# Shaping a minibinder for a DUF2492 protein

The surface this binder covers is one face of a helix and the loops around it, on a DUF2492 domain-containing protein from Acidobacteriota. Oily methionine and leucine side chains lie there beside a histidine and acidic aspartates. The 85-residue minibinder meets them with its first and third helices and the loops at either end of its chain.

Target sequence: MSEPLYGHDLLTLLMDKGGSCSLEDLRAASVAAHGASATYCNCHGDSFDFDGVIAFLGHKGKIQVAGGTVTLGMAPACQH

Starting binder: LNFNMSEAQTAVVRRAIRFGARLLRRLKAARGGASEPTEAEVERIIRRALRRARRELRRRFPGDARARRKVYENAEFMLHLVLTP

Backbone model:
């Protein structure tokens, strides 16, 4: 079995893009680096495709997705 | 934070992340998944990865203290982002 991809591999790609880029650009980078059929996993053994890992990382607060743009994890936009 | 980094600078951060993630996987494997790593254990792994990254930065960018600081701060941010639940 080949080495599994992890959510942090996607976070590293986003960092390579300067910490923010379009979903389309990030998907293209994932395909270029890992192939169109790549799957990502978490520490619990769950498997995700690109869209799934984006949703997972967004839920965990590690990325923000707004208006088709993905940004490395930040506190909620409304910080006081 | 400024992720405007050269390829060589980005590679230092990437290596630090991979090293920290490997240590965390080893820790989980050693305990058979019996418990999640504690906050203190994760911080210890982060500090170990950062010490390694700092040595690498001194070796690779000896004349550029500003670059070393920027890359180190980015590595610290990424390690906390990646390794904490």
């Amino acid at each position: 079995m080949s080495e599994p991809l992890y959510g942090h591999d996607l976070l590293t790609l986003l960092m390579d893009k300067g910490g923010s880029c379009s979903l389309e650009d990030l998907r293209a980078a994932s395909v270029a680096a890992h192939g169109a059929s790549a799957t990502y996993c978490n520490c619990h053994g769950d498997s995700f495709d690109f869209d799934g890992v984006i949703a997972f990382l967004g839920h965990k607060g590690k990325i923000q997705v707004a208006g088709g743009t993905v940004t490395l994890g930040m506190a909620p936009a409304c910080q006081h | 934070l400024n992720f405007n980094m050269s390829e060589a600078q980005t590679a230092v951060v990437r290596r630090a992340i991979r090293f920290g993630a490997r240590l965390l996987r080893r820790l989980k494997a050693a305990r058979g998944g019996a418990s999640e790593p504690t906050e203190a254990e994760v911080e210890r792994i982060i500090r170990r990865a950062l010490r390694r990254a700092r040595r690498e930065l001194r070796r690779r960018f000896p004349g550029d203290a500003r670059a070393r600081r920027k890359v180190y701060e980015n590595a610290e941010f990424m390690l906390h982002l990646v390794l904490t639940p």

All structures and binding outcomes here are predictions, with no measured affinities behind them. Each design adds script-chosen mutations to the working design, meaning the best binder so far.

## Helix 1 and its surroundings

The first design makes Ile17→Val in the binder's helix 1, and predicted affinity increases. Isoleucine only grazes the target's His8 and Thr12, whereas valine, one carbon smaller, settles against His8. Elsewhere, binder Arg18 gains a salt bridge to target Asp9, binder Arg14 loses its bridge to target Asp16, and binder Phe3 reaches target Gly19. The smaller side chain may let the helix seat more comfortably. Val17 enters the working design.

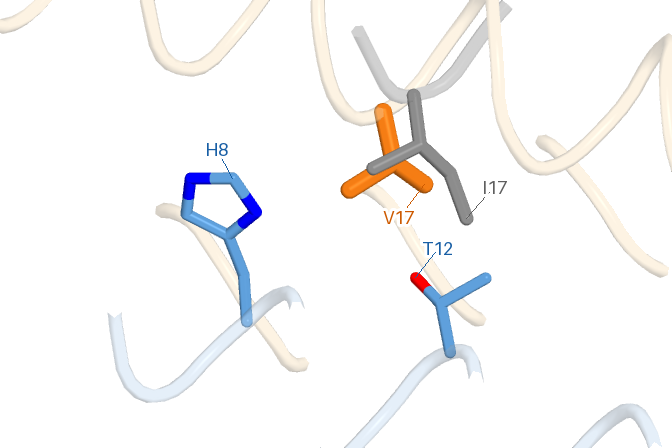
Ile17→Val beside target His8 and Thr12, with the old side chain in gray, the new one in orange and target residues in blue. The close-ups each come from a single predicted structure, whose polar contacts are dashed; the text counts only contacts that most of the models share.

Next come Thr10→Tyr and Arg25→Met, both in helix 1, and the modelled interaction gets weaker. Threonine rests on target Asp16, and the larger tyrosine also covers Thr12 and Met15. Methionine keeps the arginine's contact with target Tyr6 and adds Cys43. These broader contacts do not explain the loss, and neither mutation can be blamed alone.

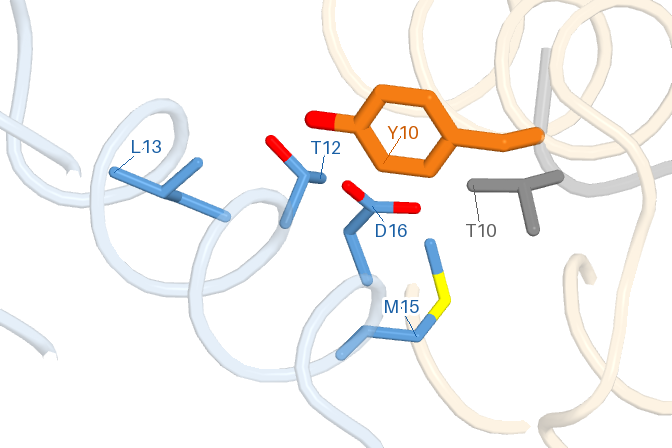
Thr10→Tyr with target Thr12, Leu13, Met15 and Asp16.

Pairing Arg18→Glu in helix 1 with Phe77→Leu in helix 3 brings a large predicted loss. The salt bridge to target Asp9 disappears, and leucine only brushes target Met74, where the phenylalanine ring sat. Helix 1 also loses contacts with target His8 and Tyr6, although binder Arg14 regains its bridge. A negative charge near Asp9 plausibly pushes the helix away, but the missing ring may contribute too.

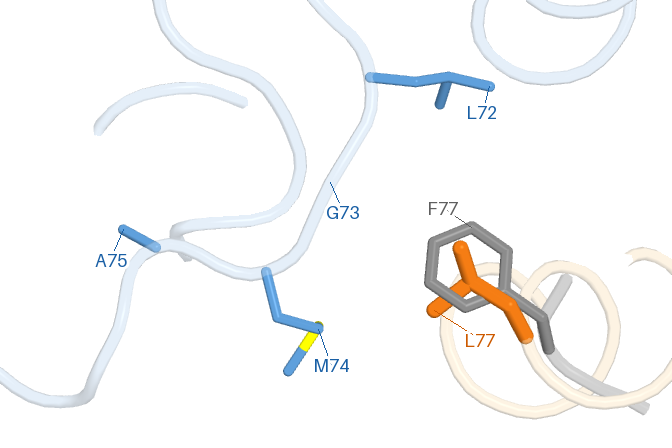
Phe77→Leu beside the target stretch from Leu72 to Ala75.

With Ala21→Ile and Lys28→Ala in helix 1, the binder is predicted to bind more weakly. Isoleucine still meets target His8, while alanine gives up the lysine's faint touch on target Cys43. Nearby, binder Val17, Arg18 and Arg25 let go of their target partners His8, Asp9 and Tyr6. That pattern suggests the extra bulk at position 21 props the helix up, though the pair does not isolate it.

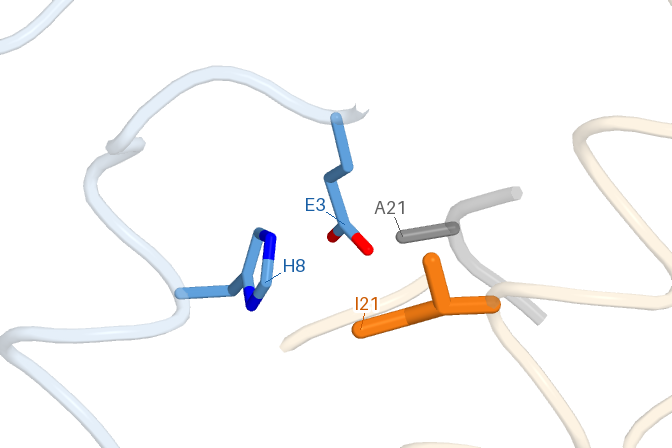
Ala21→Ile with target Glu3 and His8.

Arg25→Trp in helix 1 arrives with Met78→Ser in helix 3, and predicted affinity decreases sharply. In the working design, Arg25 lies against target Tyr6, and Met78 fills the oily patch formed by target Leu11, Met15 and Leu72. The variant cannot be placed reliably on the target, so its contacts are unknown. A small, polar serine would be expected to cover that patch poorly.

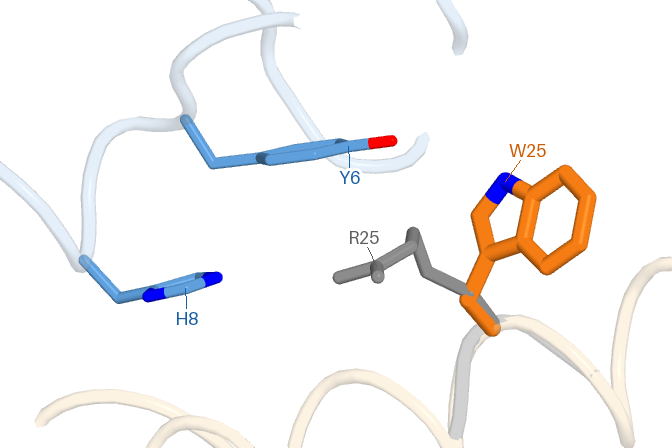
Arg25→Trp near target Tyr6 and His8, with the variant laid onto the earlier design's pose.

The design carrying Thr10→Val in helix 1 and Glu36→Leu in the following loop is superior by the score. Valine sits against target Asp16 as threonine did, with a methyl group replacing the hydroxyl. Binder position 36 has no lasting contact with the target before or after. The contacts therefore leave the gain unexplained, and both mutations join the working design.

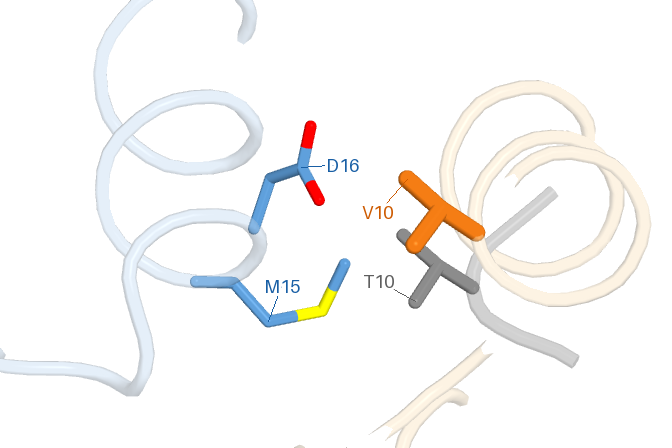
Thr10→Val next to target Met15 and Asp16.

## Around the target's His8 and Lys62

Ala21→Thr, alone in helix 1, makes the modelled interaction much weaker. Alanine fits closely against target His8, but threonine hardly engages it. In helix 3, binder Leu81 loses target Gly73, while binder Val82 picks up a backbone hydrogen bond to target Lys62. Together with the isoleucine design, this suggests that the space beside His8 suits a lone methyl group better than a branched side chain.

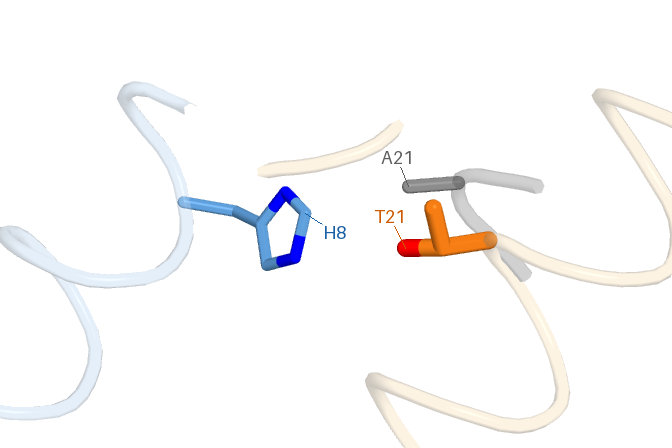
Ala21→Thr facing target His8.

At the end of helix 3 and in the tail beyond it, Val82→Ser and Thr84→Ser give a predicted gain. Position 82 trades its contact with target His8 for a backbone hydrogen bond to target Lys62. Ser84 keeps its own backbone bond to Lys62 and now leans on target Pro76, and binder Leu81 gains target Leu11. Smaller side chains may let this stretch lie closer to the target. The working design takes both serines, with their separate shares unknown.

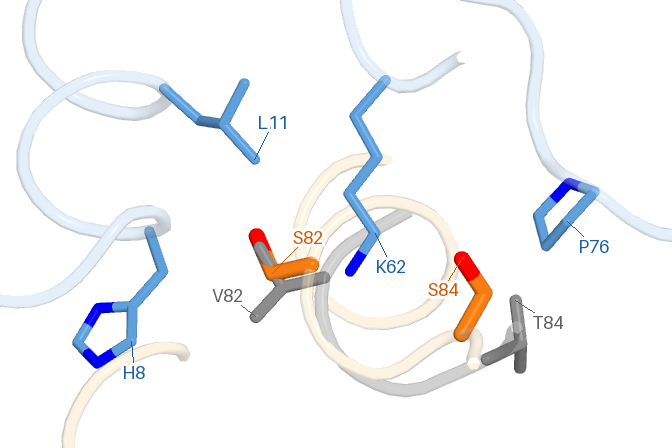
Val82→Ser and Thr84→Ser among target His8, Leu11, Lys62 and Pro76.

When Arg25→Ala in helix 1 is combined with Pro85→Tyr at the tip of the tail, predicted affinity decreases steeply. Alanine no longer reaches target Tyr6. The new tyrosine, like the proline, only skims target Lys60 and Lys62. Losing the arginine is the more visible cause, although replacing a rigid proline could also loosen the tail.

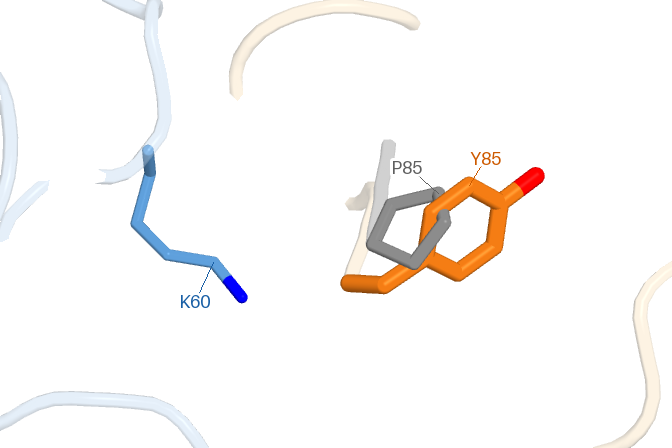
Pro85→Tyr near target Lys60.

## The Met15 patch and the Tyr6 edge

Val10→His in helix 1 and Arg52→Phe in helix 2 produce a design that is inferior by the score. Histidine keeps the contact with target Asp16, adds a hydrogen bond to it and reaches target Met15. Binder position 52 stays off the interface in both forms. Binder Arg14 recovers its salt bridge, but Ser84 slips off target Pro76. The contacts, mostly gains, offer no clear reason for the result.

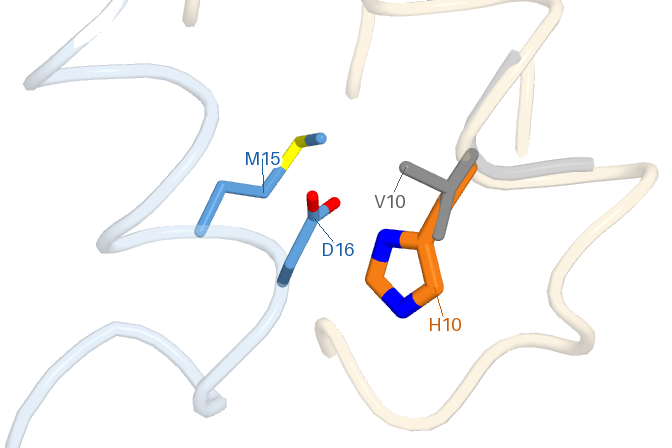
Val10→His alongside target Met15 and Asp16.

Two neighbours in helix 3 change together, Phe77→Asp and Met78→Arg, and the binder is predicted to bind far more weakly. Beforehand, Phe77 rests on target Ala75 and Met78 nestles among target Leu11, Met15 and Leu72. Afterwards, no trustworthy bound arrangement emerges. Burying charges against an oily surface is costly, which probably matters here. Both designs that replace Met78 fare this way, though each includes another mutation.

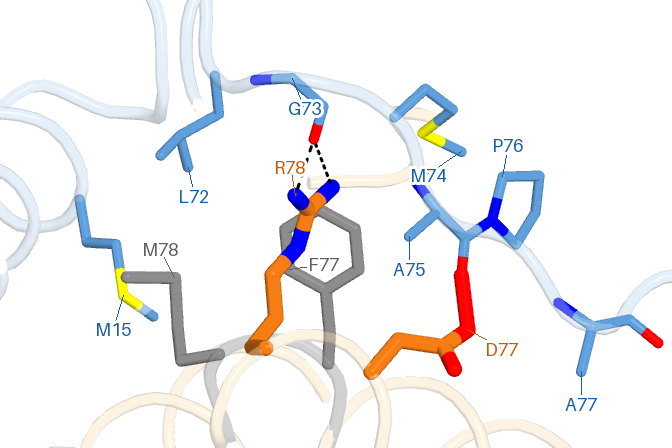
Phe77→Asp and Met78→Arg with target Met15 and the target stretch from Leu72 to Ala77.

Arg25→Leu, a single mutation in helix 1, causes a large predicted loss. Leucine still lies against target Tyr6 and adds target Cys43, but binder Leu81 loses target Leu72 and Gly73. Simply touching Tyr6 appears insufficient, as the methionine design also hinted. Arginine's flat, positively charged end may suit the aromatic ring, or the target's overall negative charge, in a way these neutral side chains do not.

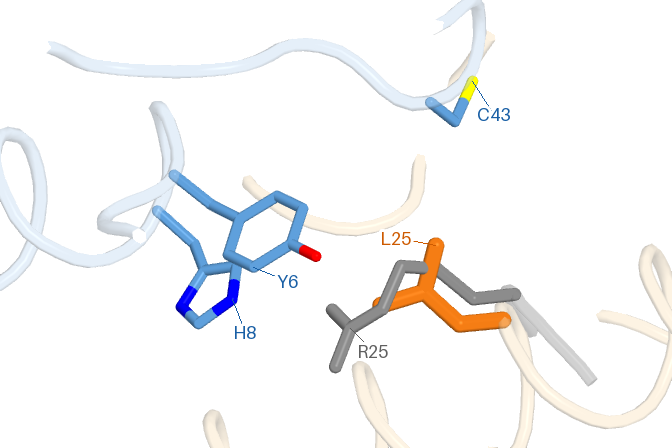
Arg25→Leu with target Tyr6, His8 and Cys43.

## The binder's end loops and the interface rim

In the tail, Ser84→Val makes the modelled interaction weaker. The backbone hydrogen bond to target Lys62 survives, but the contact with target Pro76 goes. Threonine, which has much the same branched shape, also lacked that contact. A small, unbranched side chain seems to fit this corner better.

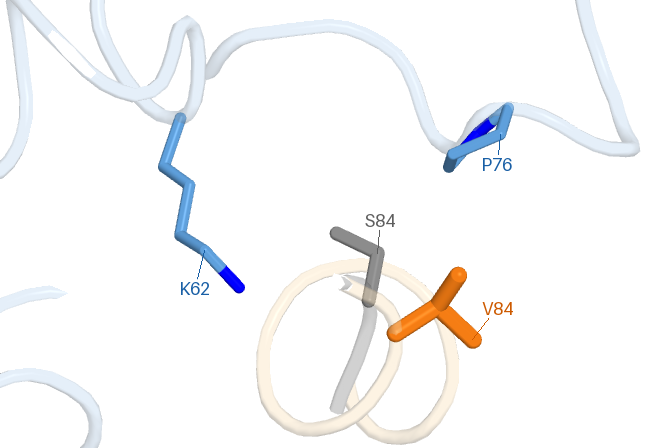
Ser84→Val beside target Lys62 and Pro76.

A design with Val17→Leu in helix 1 and Ser84→Trp in the tail is far inferior by the score. Leucine replaces valine's close fit on target His8 with glancing contact at His8 and Thr12, much like the original isoleucine. Tryptophan retains the backbone bond to target Lys62 but loses Pro76, and binder Phe77 leaves target Ala75. Extra bulk at either position could be responsible.

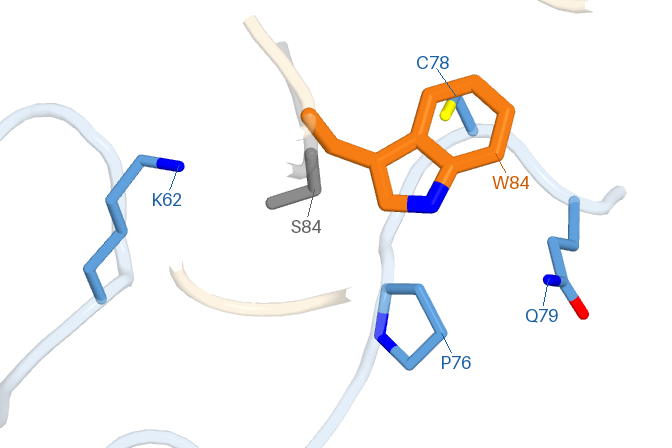
Ser84→Trp with target Lys62, Pro76, Cys78 and Gln79.

Phe3→Ala changes the binder's opening loop, and predicted affinity decreases greatly. The phenylalanine ring spans target Met15, Gly18, Gly19 and Leu72, and alanine holds on to none of them. Glycines leave the backbone exposed, offering a surface on which a flat ring can lie. Because this mutation comes alone, it is good evidence that Phe3 anchors the modelled complex.

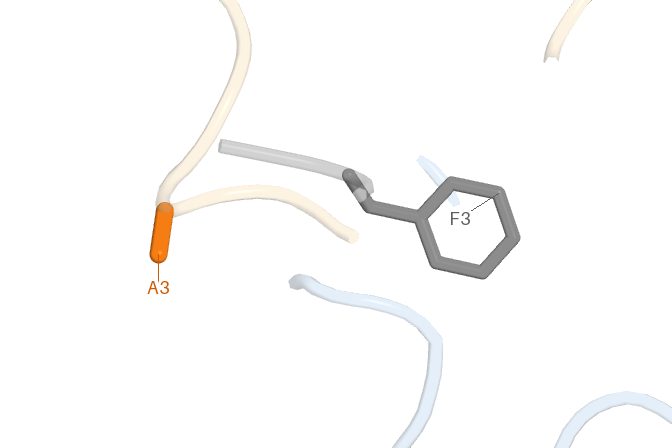
Phe3→Ala, with the old binder laid onto the new pose.

Val10→Lys in helix 1 and His80→Thr in helix 3 together give a large predicted loss. Lysine stays against target Asp16, hydrogen-bonds to its backbone and reaches target Met15, while binder Arg14 regains its bridge to Asp16. Threonine loses the histidine's light touch on target Ala75 and Pro76, and binder Ser84 also leaves Pro76. Disturbance near the tail may outweigh the additions, but the contacts do not clearly account for so large a drop.

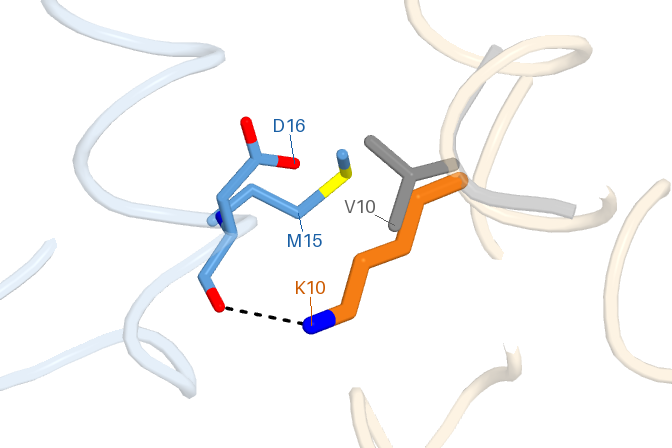
Val10→Lys near target Met15 and Asp16.

## What this surface wants from a binder

The best design overall carries Thr10→Val, Ile17→Val, Glu36→Leu, Val82→Ser and Thr84→Ser. It is predicted to bind far more tightly than the starting binder, and its interface is modelled with confidence.

Final binder: LNFNMSEAQVAVVRRAVRFGARLLRRLKAARGGASLPTEAEVERIIRRALRRARRELRRRFPGDARARRKVYENAEFMLHLSLSP

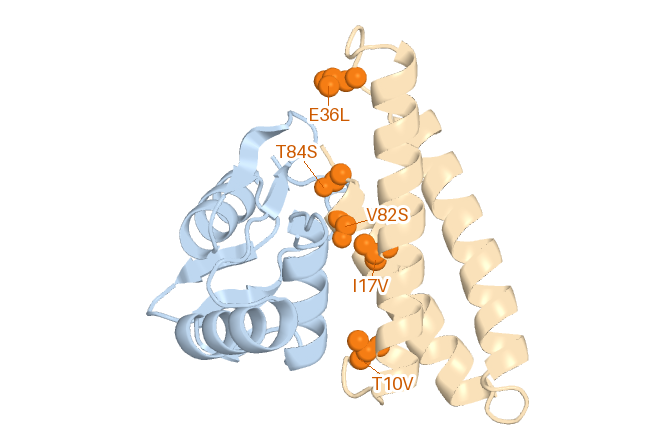
The whole final complex, with the target in pale blue, the binder in pale orange and side chains that differ from the start as orange spheres.

The predictions favor hydrophobic cover over the target's Leu11, Met15 and Leu72. The binder supplies it with an aromatic ring at Phe3 and the nonpolar chains of Met78 and Leu81, supported by Met5 and Val13, with Phe77 on target Ala75 next door. Designs that strip away the Phe3 ring or put polar or charged residues on this patch fare much worse.

Along helix 1, they favor compact side chains facing target His8, namely Val17 and Ala21. Arginines flank them, with Arg18 pairing with target Asp9 and Arg25 lying on target Tyr6. The case for Arg25 is firmer, since it is tested alone. At the end of helix 3 and in the tail, small serines at 82 and 84 accompany backbone hydrogen bonds to target Lys62 and a close approach to target Pro76.

The changes to avoid, by these predictions, are added bulk at binder positions 17, 21 and 84, a negative charge facing target Asp9, and an oily substitute for Arg25. Valine is the best-supported choice at position 10, although every mutation there comes with a partner. Larger residues at that position touch more of the target, yet none of the designs carrying them is predicted to bind more tightly.